Mutations in a minibinder designed against a halobacterial ArsR family regulator

The target was a transcriptional regulator of the ArsR family from Halobacteria.

Target sequence: MNGRQSKRADEPTPRDHGHDGQPELADISTETVCDLLGDRYARRLLTLLVERPRTGRELIEETDMSRPTVYRRLGRLRTSGLVRTETELDTDGHHRNRFYATVNGCDFAVGDTGIETRVRPSDDDRSGRGGSITSGHDE

Starting sequence of the 86-residue minibinder: SRVIKEIEEEFFKLFQELVSEGRIDDIEKQKELARKLLKKGYSKKEFEKAIEEFAETIRKKSPKYEEAADAFHGSFLDALEEVLKE

Predicted complex (target, then binder):
Amino acid sequence: MNGRQSKRADEPTPRDHGHDGQPELADISTETVCDLLGDRYARRLLTLLVERPRTGRELIEETDMSRPTVYRRLGRLRTSGLVRTETELDTDGHHRNRFYATVNGCDFAVGDTGIETRVRPSDDDRSGRGGSITSGHDE
Amino acid sequence: SRVIKEIEEEFFKLFQELVSEGRIDDIEKQKELARKLLKKGYSKKEFEKAIEEFAETIRKKSPKYEEAADAFHGSFLDALEEVLKE
Repeated sequence: MNGRQSKRADEPTPRDHGHDGQPELADISTETVCDLLGDRYARRLLTLLVERPRTGRELIEETDMSRPTVYRRLGRLRTSGLVRTETELDTDGHHRNRFYATVNGCDFAVGDTGIETRVRPSDDDRSGRGGSITSGHDE
Repeated sequence: SRVIKEIEEEFFKLFQELVSEGRIDDIEKQKELARKLLKKGYSKKEFEKAIEEFAETIRKKSPKYEEAADAFHGSFLDALEEVLKE
């Protein structure tokens, strides 16, 4: 992934080791975003995750995609930083991942040097709200 | 079916290793396995059939490993695709 030319003068040096945010979104290349959003399966999964977080089982059930197709795309989305996971225990005592979109939009601009992309971070990605209220509070 | 079962045995060995190490998504070990199996002359379709049957067997016989089996299935297909581009 070397050879980026537009990273010249305006990029702030990454001198933060106490930076507040998760830096995964800052490093997503335009090529990666375009590849994933050009994949109809990845788009479908991301659309569902932007609406609300979901487990892999929910994604399989709601899309009629095969299990490997879902997990193939979730893996690519997670590696790219567009999706993150939180582990939870299900009712059987097994660990399950819940998948979260880290973005809620993306902007594209066509310029003299090519296509530029900017992702919009999701509020849930930075939120410390008690999202766990929805599970296991009732008697 | 004999060929499929031989491939499934290799998948099971690697799956157990990766699950025990918490590395089910580690594509490099899966690429090593794909290279080994390609050298033995197995076809892409045989791999795809075997990994599908393997994951289904895990889901049916060991449901607590369902997510790991599905993740292994997806990672192996990615690994196979990468190896075939080499």

All structures and binding effects described here were predicted by computation, not measured.

The first design, D25E+R59L, was predicted to be damaging relative to the starting sequence. Binder D25, in a loop, had formed a salt bridge with target R78, while binder R59, in helix 3, had rested against target R67 despite their like charges. The mutations lengthened the acid and removed the positive charge, but the variant could not be placed reliably on the target, and their effects could not be separated.

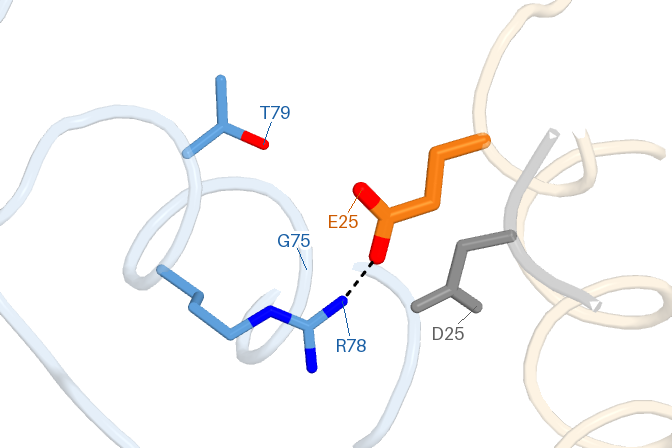
D25E near target G75, R78 and T79, with the old side chain in gray, the new one in orange and target residues in blue. The close-ups each come from a single predicted structure, whose polar contacts are dashed; the description keeps to bonds found in a majority of the models.

G74M, also made in the starting sequence, was predicted to be strongly damaging. Binder G74, in helix 4, had only grazed target P68 and R72, and with methionine there no dependable binding mode emerged. Glycine lets a helix approach its partner closely, so the long side chain probably needed more room than was available.

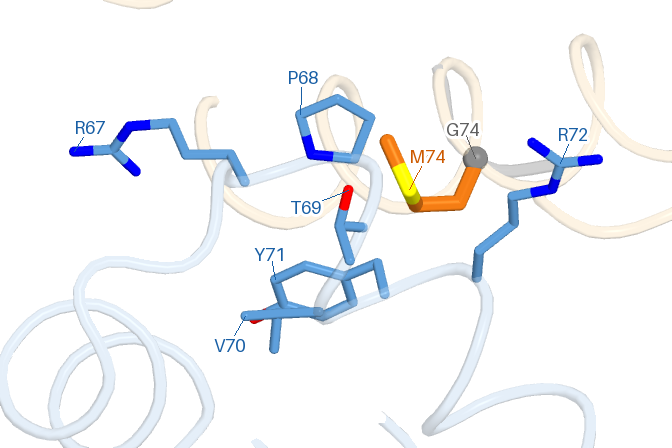
G74M laid onto the earlier design's pose, beside target residues R67 through R72.

The prediction for R59F was that it would be damaging. An aromatic ring replaced the binder arginine that had lain against target R67, and the arrangement of the complex became uncertain. Although phenylalanine can stack with arginine and removes the charge repulsion, that did not help here. The contacts did not explain why.

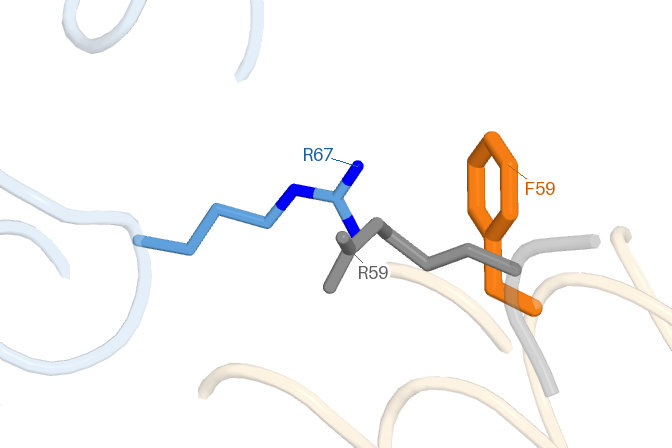
R59F beside target R67.

D70I was predicted to be severely damaging. In helix 4, binder D70 had pressed against target R67 and Y71 and formed a salt bridge with R67. Isoleucine offers a nonpolar surface but cannot pair with a charge, and the variant had no well-defined position on the target. The acid therefore seemed important, although the branched replacement may also have fitted poorly.

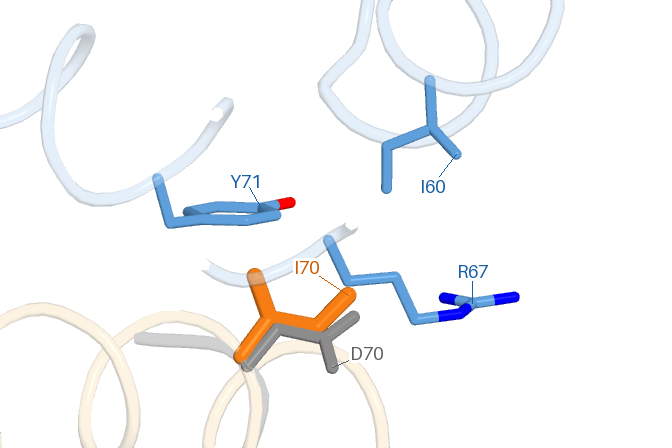
D70I superimposed on the earlier design's pose, with target I60, R67 and Y71.

A damaging effect was predicted for E66L. Binder E66, also in helix 4, had made salt bridges with target R57 and R67. With leucine, which is similar in size but uncharged, the complex was no longer modelled with confidence. This suggested that the arginine patch needed a negative partner.

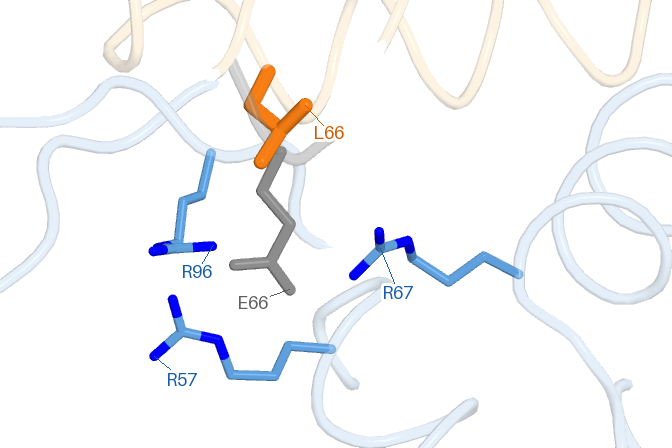
E66L with target R57, R67 and R96.

E67W was predicted to be highly damaging. Binder E67, in helix 4, had fitted against target Y71 and N97 and formed hydrogen bonds with N97, including its backbone. Tryptophan is much larger and cannot accept hydrogen bonds as a carboxylate does. Either difference could have accounted for the lack of a settled binding mode.

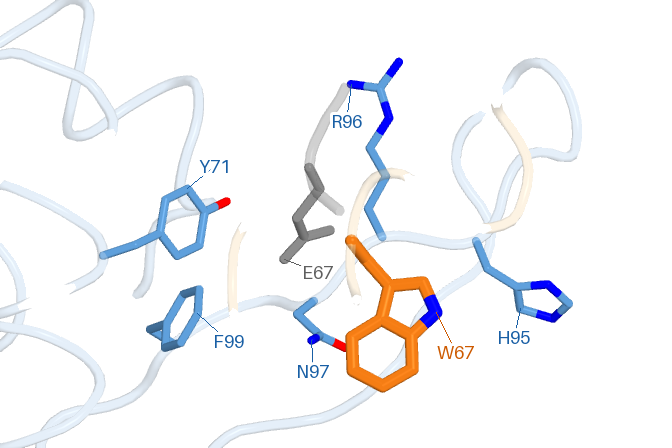
E67W among target Y71, H95, R96, N97 and F99.

The combination E66R+E67W was likewise predicted to be strongly damaging, and gave no reliable complex. Besides removing the binder's hydrogen-bonding group at target N97, it put a positive charge where binder E66 had paired with target R57 and R67. Repulsion was plausible, but E67W alone had already carried a large penalty, so the share of E66R was unclear.

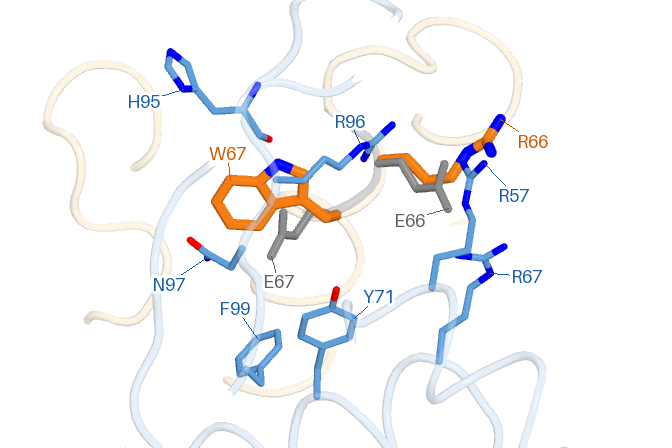
E66R+E67W laid onto the earlier design's pose, with target residues including R57, R67, Y71 and N97.

For E67H+E81Q, the predicted effect was severely damaging. Binder E67 had hydrogen-bonded to target N97, and binder E81, farther along helix 4, had formed salt bridges with target R72 and R76. Both mutations removed negative charge facing a basic surface, a possible reason why the binder's placement became uncertain. Neither was tested alone.

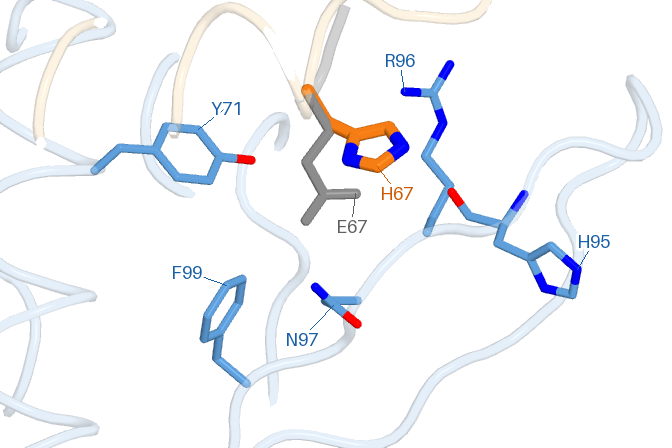
E67H overlaid on the earlier design's pose, near target Y71, H95, R96, N97 and F99.

The charge reversal E66K was predicted to be strongly damaging. Lysine replaced the binder acid that had paired with target R57 and R67, and no convincing complex resulted. The penalty exceeded that of leucine in the same background, consistent with repulsion adding to the loss of the salt bridges.

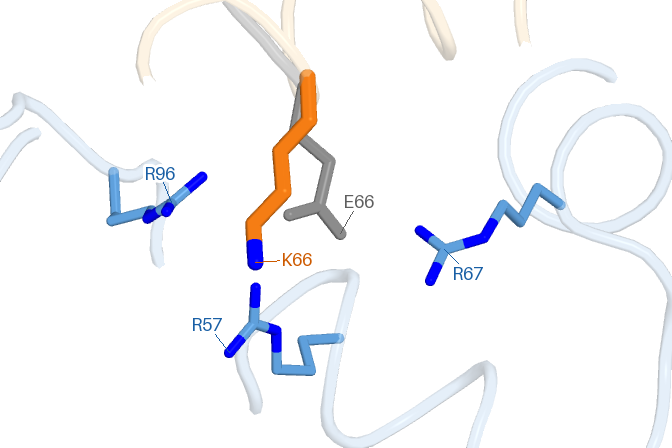
E66K laid onto the earlier design's pose, beside target R57, R67 and R96.

E67L was also predicted to be highly damaging. Leucine could not reproduce the hydrogen bonds from binder E67 to target N97, and the binding mode was left unresolved. Because leucine is far smaller than tryptophan, lost polar contacts now seemed a better explanation at this position than bulk alone. The starting sequence remained the best design so far.

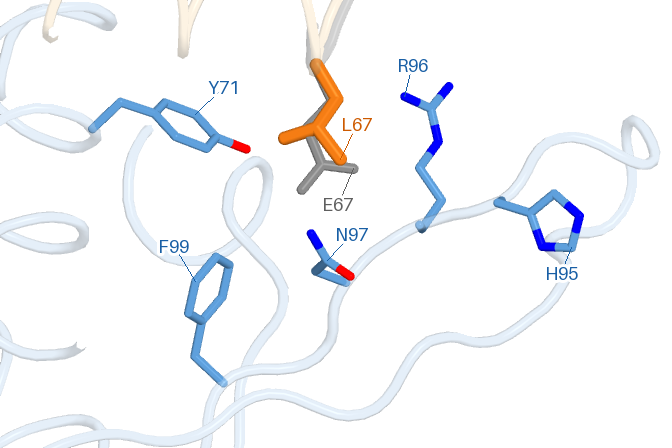
E67L superimposed on the earlier design's pose, with target Y71, H95, R96, N97 and F99.

S20K+A71I was predicted to be strongly advantageous. Binder A71, in helix 4, had only brushed target Y71, whereas isoleucine packed against it. Binder position 20, in helix 1, made no consistent target contact as either serine or lysine. Better nonpolar packing against the tyrosine was a plausible explanation, but no design separated the mutations. Both were carried forward in the best design so far.

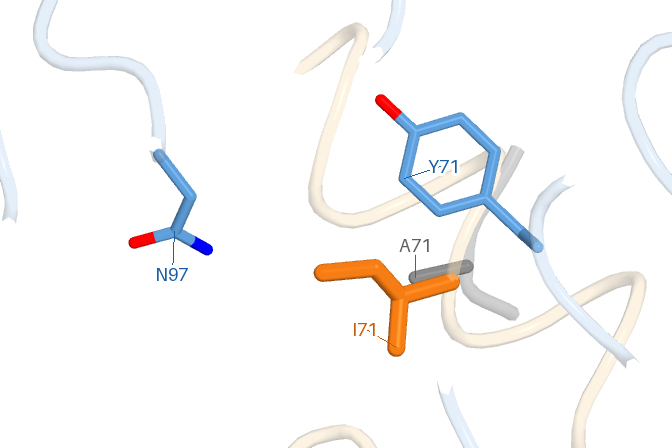
A71I with target Y71 and N97.

Adding K39S to that design was predicted to be advantageous. Binder position 39 lay in helix 2, and neither lysine nor serine there engaged the target steadily, so the contacts did not explain the gain. Removing a positive charge may have suited the arginine-rich site from a distance, but this was speculative. K39S was retained.

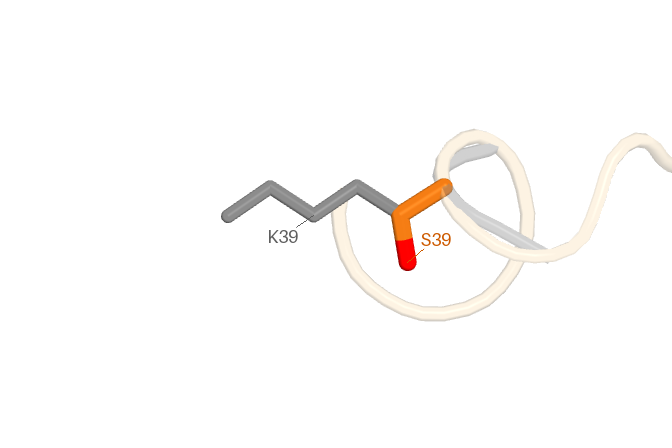
K39S, with the old binder laid onto the new pose and no target residue close enough to be drawn.

In the S20K+K39S+A71I background, E66M was predicted to be severely damaging. Here binder E66 had formed salt bridges with target R96 as well as R57 and R67, and had also lain against R96. Methionine kept a long, flexible side chain, yet the binder could not be positioned reliably. Reach was apparently no substitute for charge.

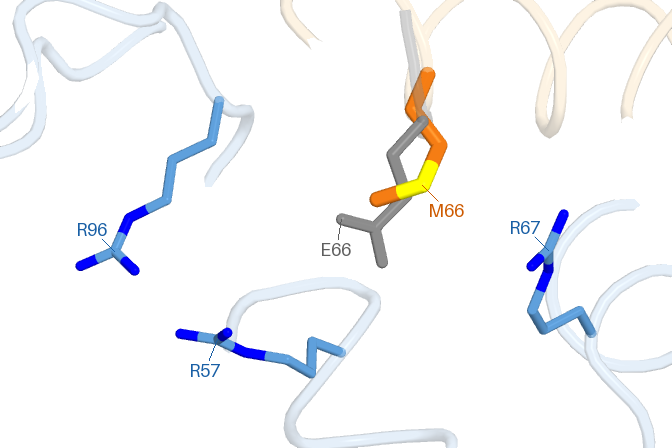
E66M near target R57, R67 and R96.

A strongly damaging effect was predicted for E67G. In the best design so far, binder E67 had both packed against and hydrogen-bonded to target Y71 and N97, including the N97 backbone. Glycine removed the side chain altogether, and no clear binding mode remained. Its flexibility may also have weakened helix 4.

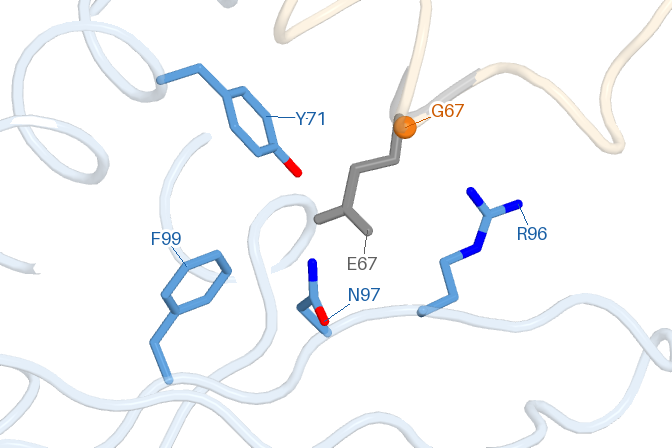
E67G laid onto the earlier design's pose, with target Y71, R96, N97 and F99.

G74A was predicted to be advantageous. Binder G74 had made only glancing contact with target P68 and R72, whereas alanine nestled against target Y71 and R72. A methyl group seemed to fill a space too small for methionine, although methionine had been tried in the starting background. Alanine also favors helices more than glycine does. The best design so far became S20K+K39S+A71I+G74A.

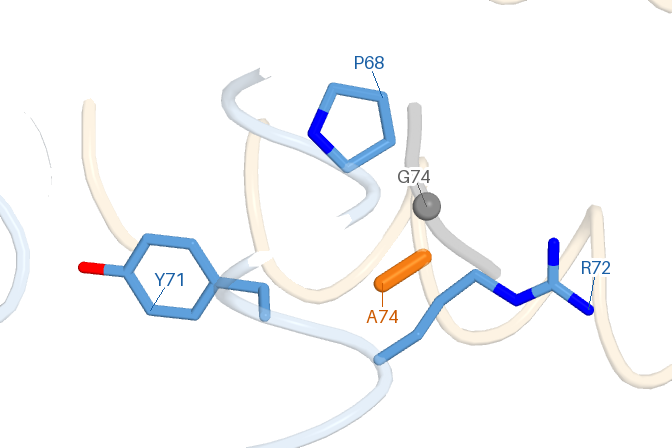
G74A beside target P68, Y71 and R72.

Against that design, E66N was predicted to be highly damaging. The salt bridges from binder E66 to target R57, R67 and R96 disappeared, and the shorter, neutral asparagine made no lasting contact in their place. Polarity alone appeared insufficient, in keeping with the penalty for every other replacement of this acid.

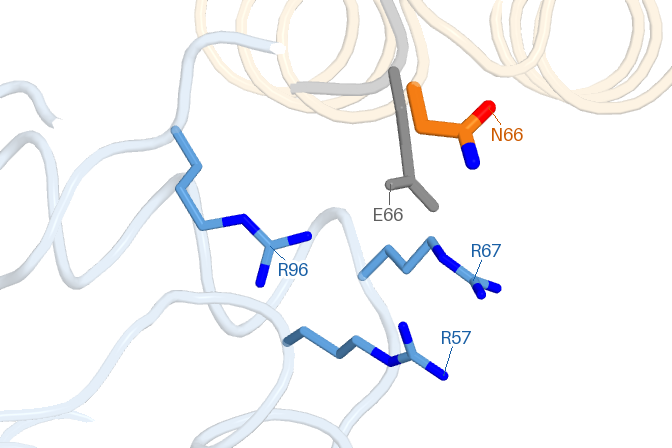
E66N with target R57, R67 and R96.

L77P was predicted to be severely damaging. Binder L77, in helix 4, had rested against target P68 and R72, but proline made no persistent contact, and the binder shifted. In the new position, binder D25 packed against target R78, while target H95 gained a backbone-to-backbone hydrogen bond with binder K64 and packing from binder Y65. Meanwhile, binder R59 and H73 lost their packing with target R67 and P68, respectively, and binder E66 lost its salt bridge to target R57. Proline lacks the backbone hydrogen-bond donor that a helix needs, so distortion of helix 4 may have spread the disruption.

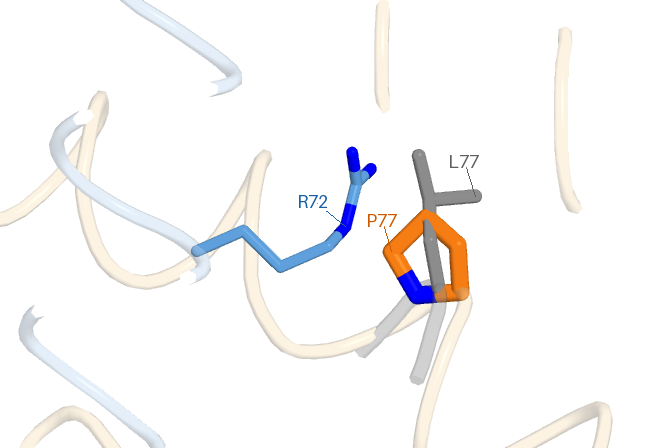
L77P near target R72, with the old binder laid onto the new pose.

For L77R, the prediction was again strongly damaging. Where the binder leucine had fitted against target P68 and R72, arginine only skimmed R72. As with proline, nonpolar packing was lost, and a positive charge beside a target arginine probably added to the cost.

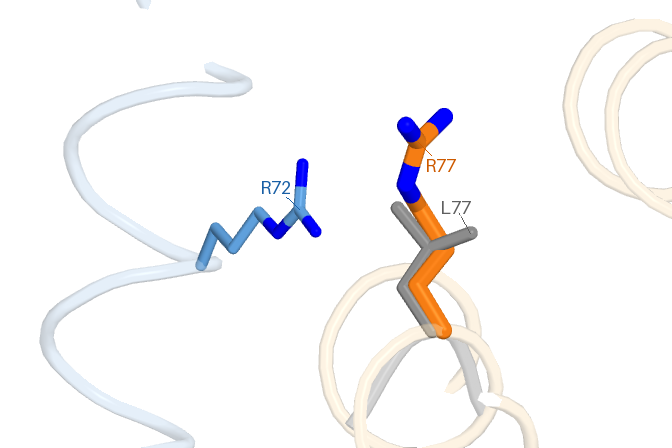
L77R beside target R72, with the old binder laid onto the new pose.

E67I was predicted to be highly damaging. Binder E67 had lain against target Y71 and N97, hydrogen-bonding to the tyrosine and to the N97 backbone. Isoleucine could supply no such side-chain bonds, and the complex could not be modelled dependably. Thus the residue that packed against target Y71 from binder position 71 did not suit position 67, probably because the partners there were polar groups.

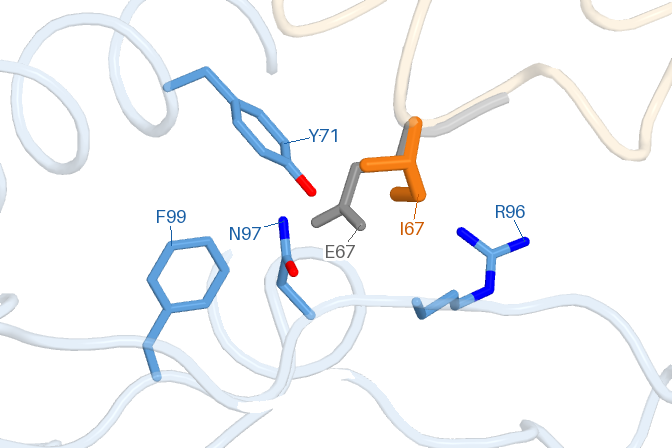
E67I overlaid on the earlier design's pose, with target Y71, R96, N97 and F99.

The best design overall was S20K+K39S+A71I+G74A. Together these mutations were predicted to be strongly advantageous relative to the start, and the interface was modelled with confidence.

Final sequence: SRVIKEIEEEFFKLFQELVKEGRIDDIEKQKELARKLLSKGYSKKEFEKAIEEFAETIRKKSPKYEEAADIFHASFLDALEEVLKE

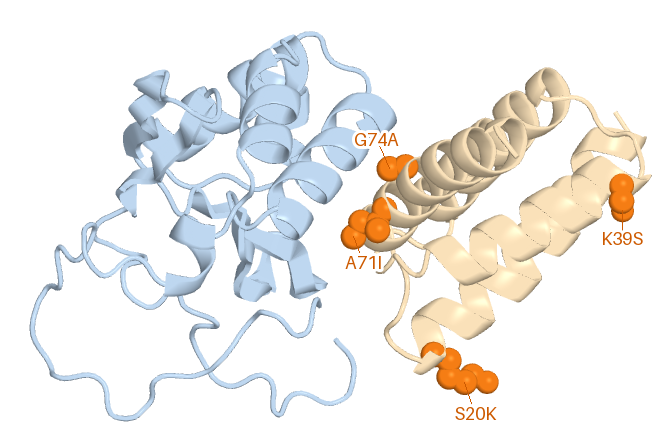
The whole final complex, with the target in pale blue, the binder in pale orange and the side chains changed by S20K+K39S+A71I+G74A as orange spheres.

For this target, the predictions favored a binder helix that presented acids to the arginines and closely fitted nonpolar side chains to target P68, Y71 and R72. Helix 4 carried most of the interface. Binder E66 paired with target R57, R67 and R96, binder D70 paired with target R67, and binder E67 hydrogen-bonded to target Y71 and the N97 backbone. The original acid was preferred over every replacement tried at these positions. Between and beyond these acids, the favored binder residues were isoleucine at 71 (introduced together with S20K), a small alanine at 74 and leucine at 77. Serine at 39 was also favored, without a contact to explain it.

Other contacts in the final model were less well tested. Binder D78 formed salt bridges with target R72 and R76, and binder E81 with target R72, while binder H73 and K64 lay against target P68 and H94, respectively. None of these was mutated alone. The predictions argued against neutral or positive residues at binder position 66, giving up the acid at 67 or 70, a long side chain at 74, and proline or arginine at 77. They also gave no support to replacing binder R59 with a hydrophobic residue simply because it sat beside a like charge.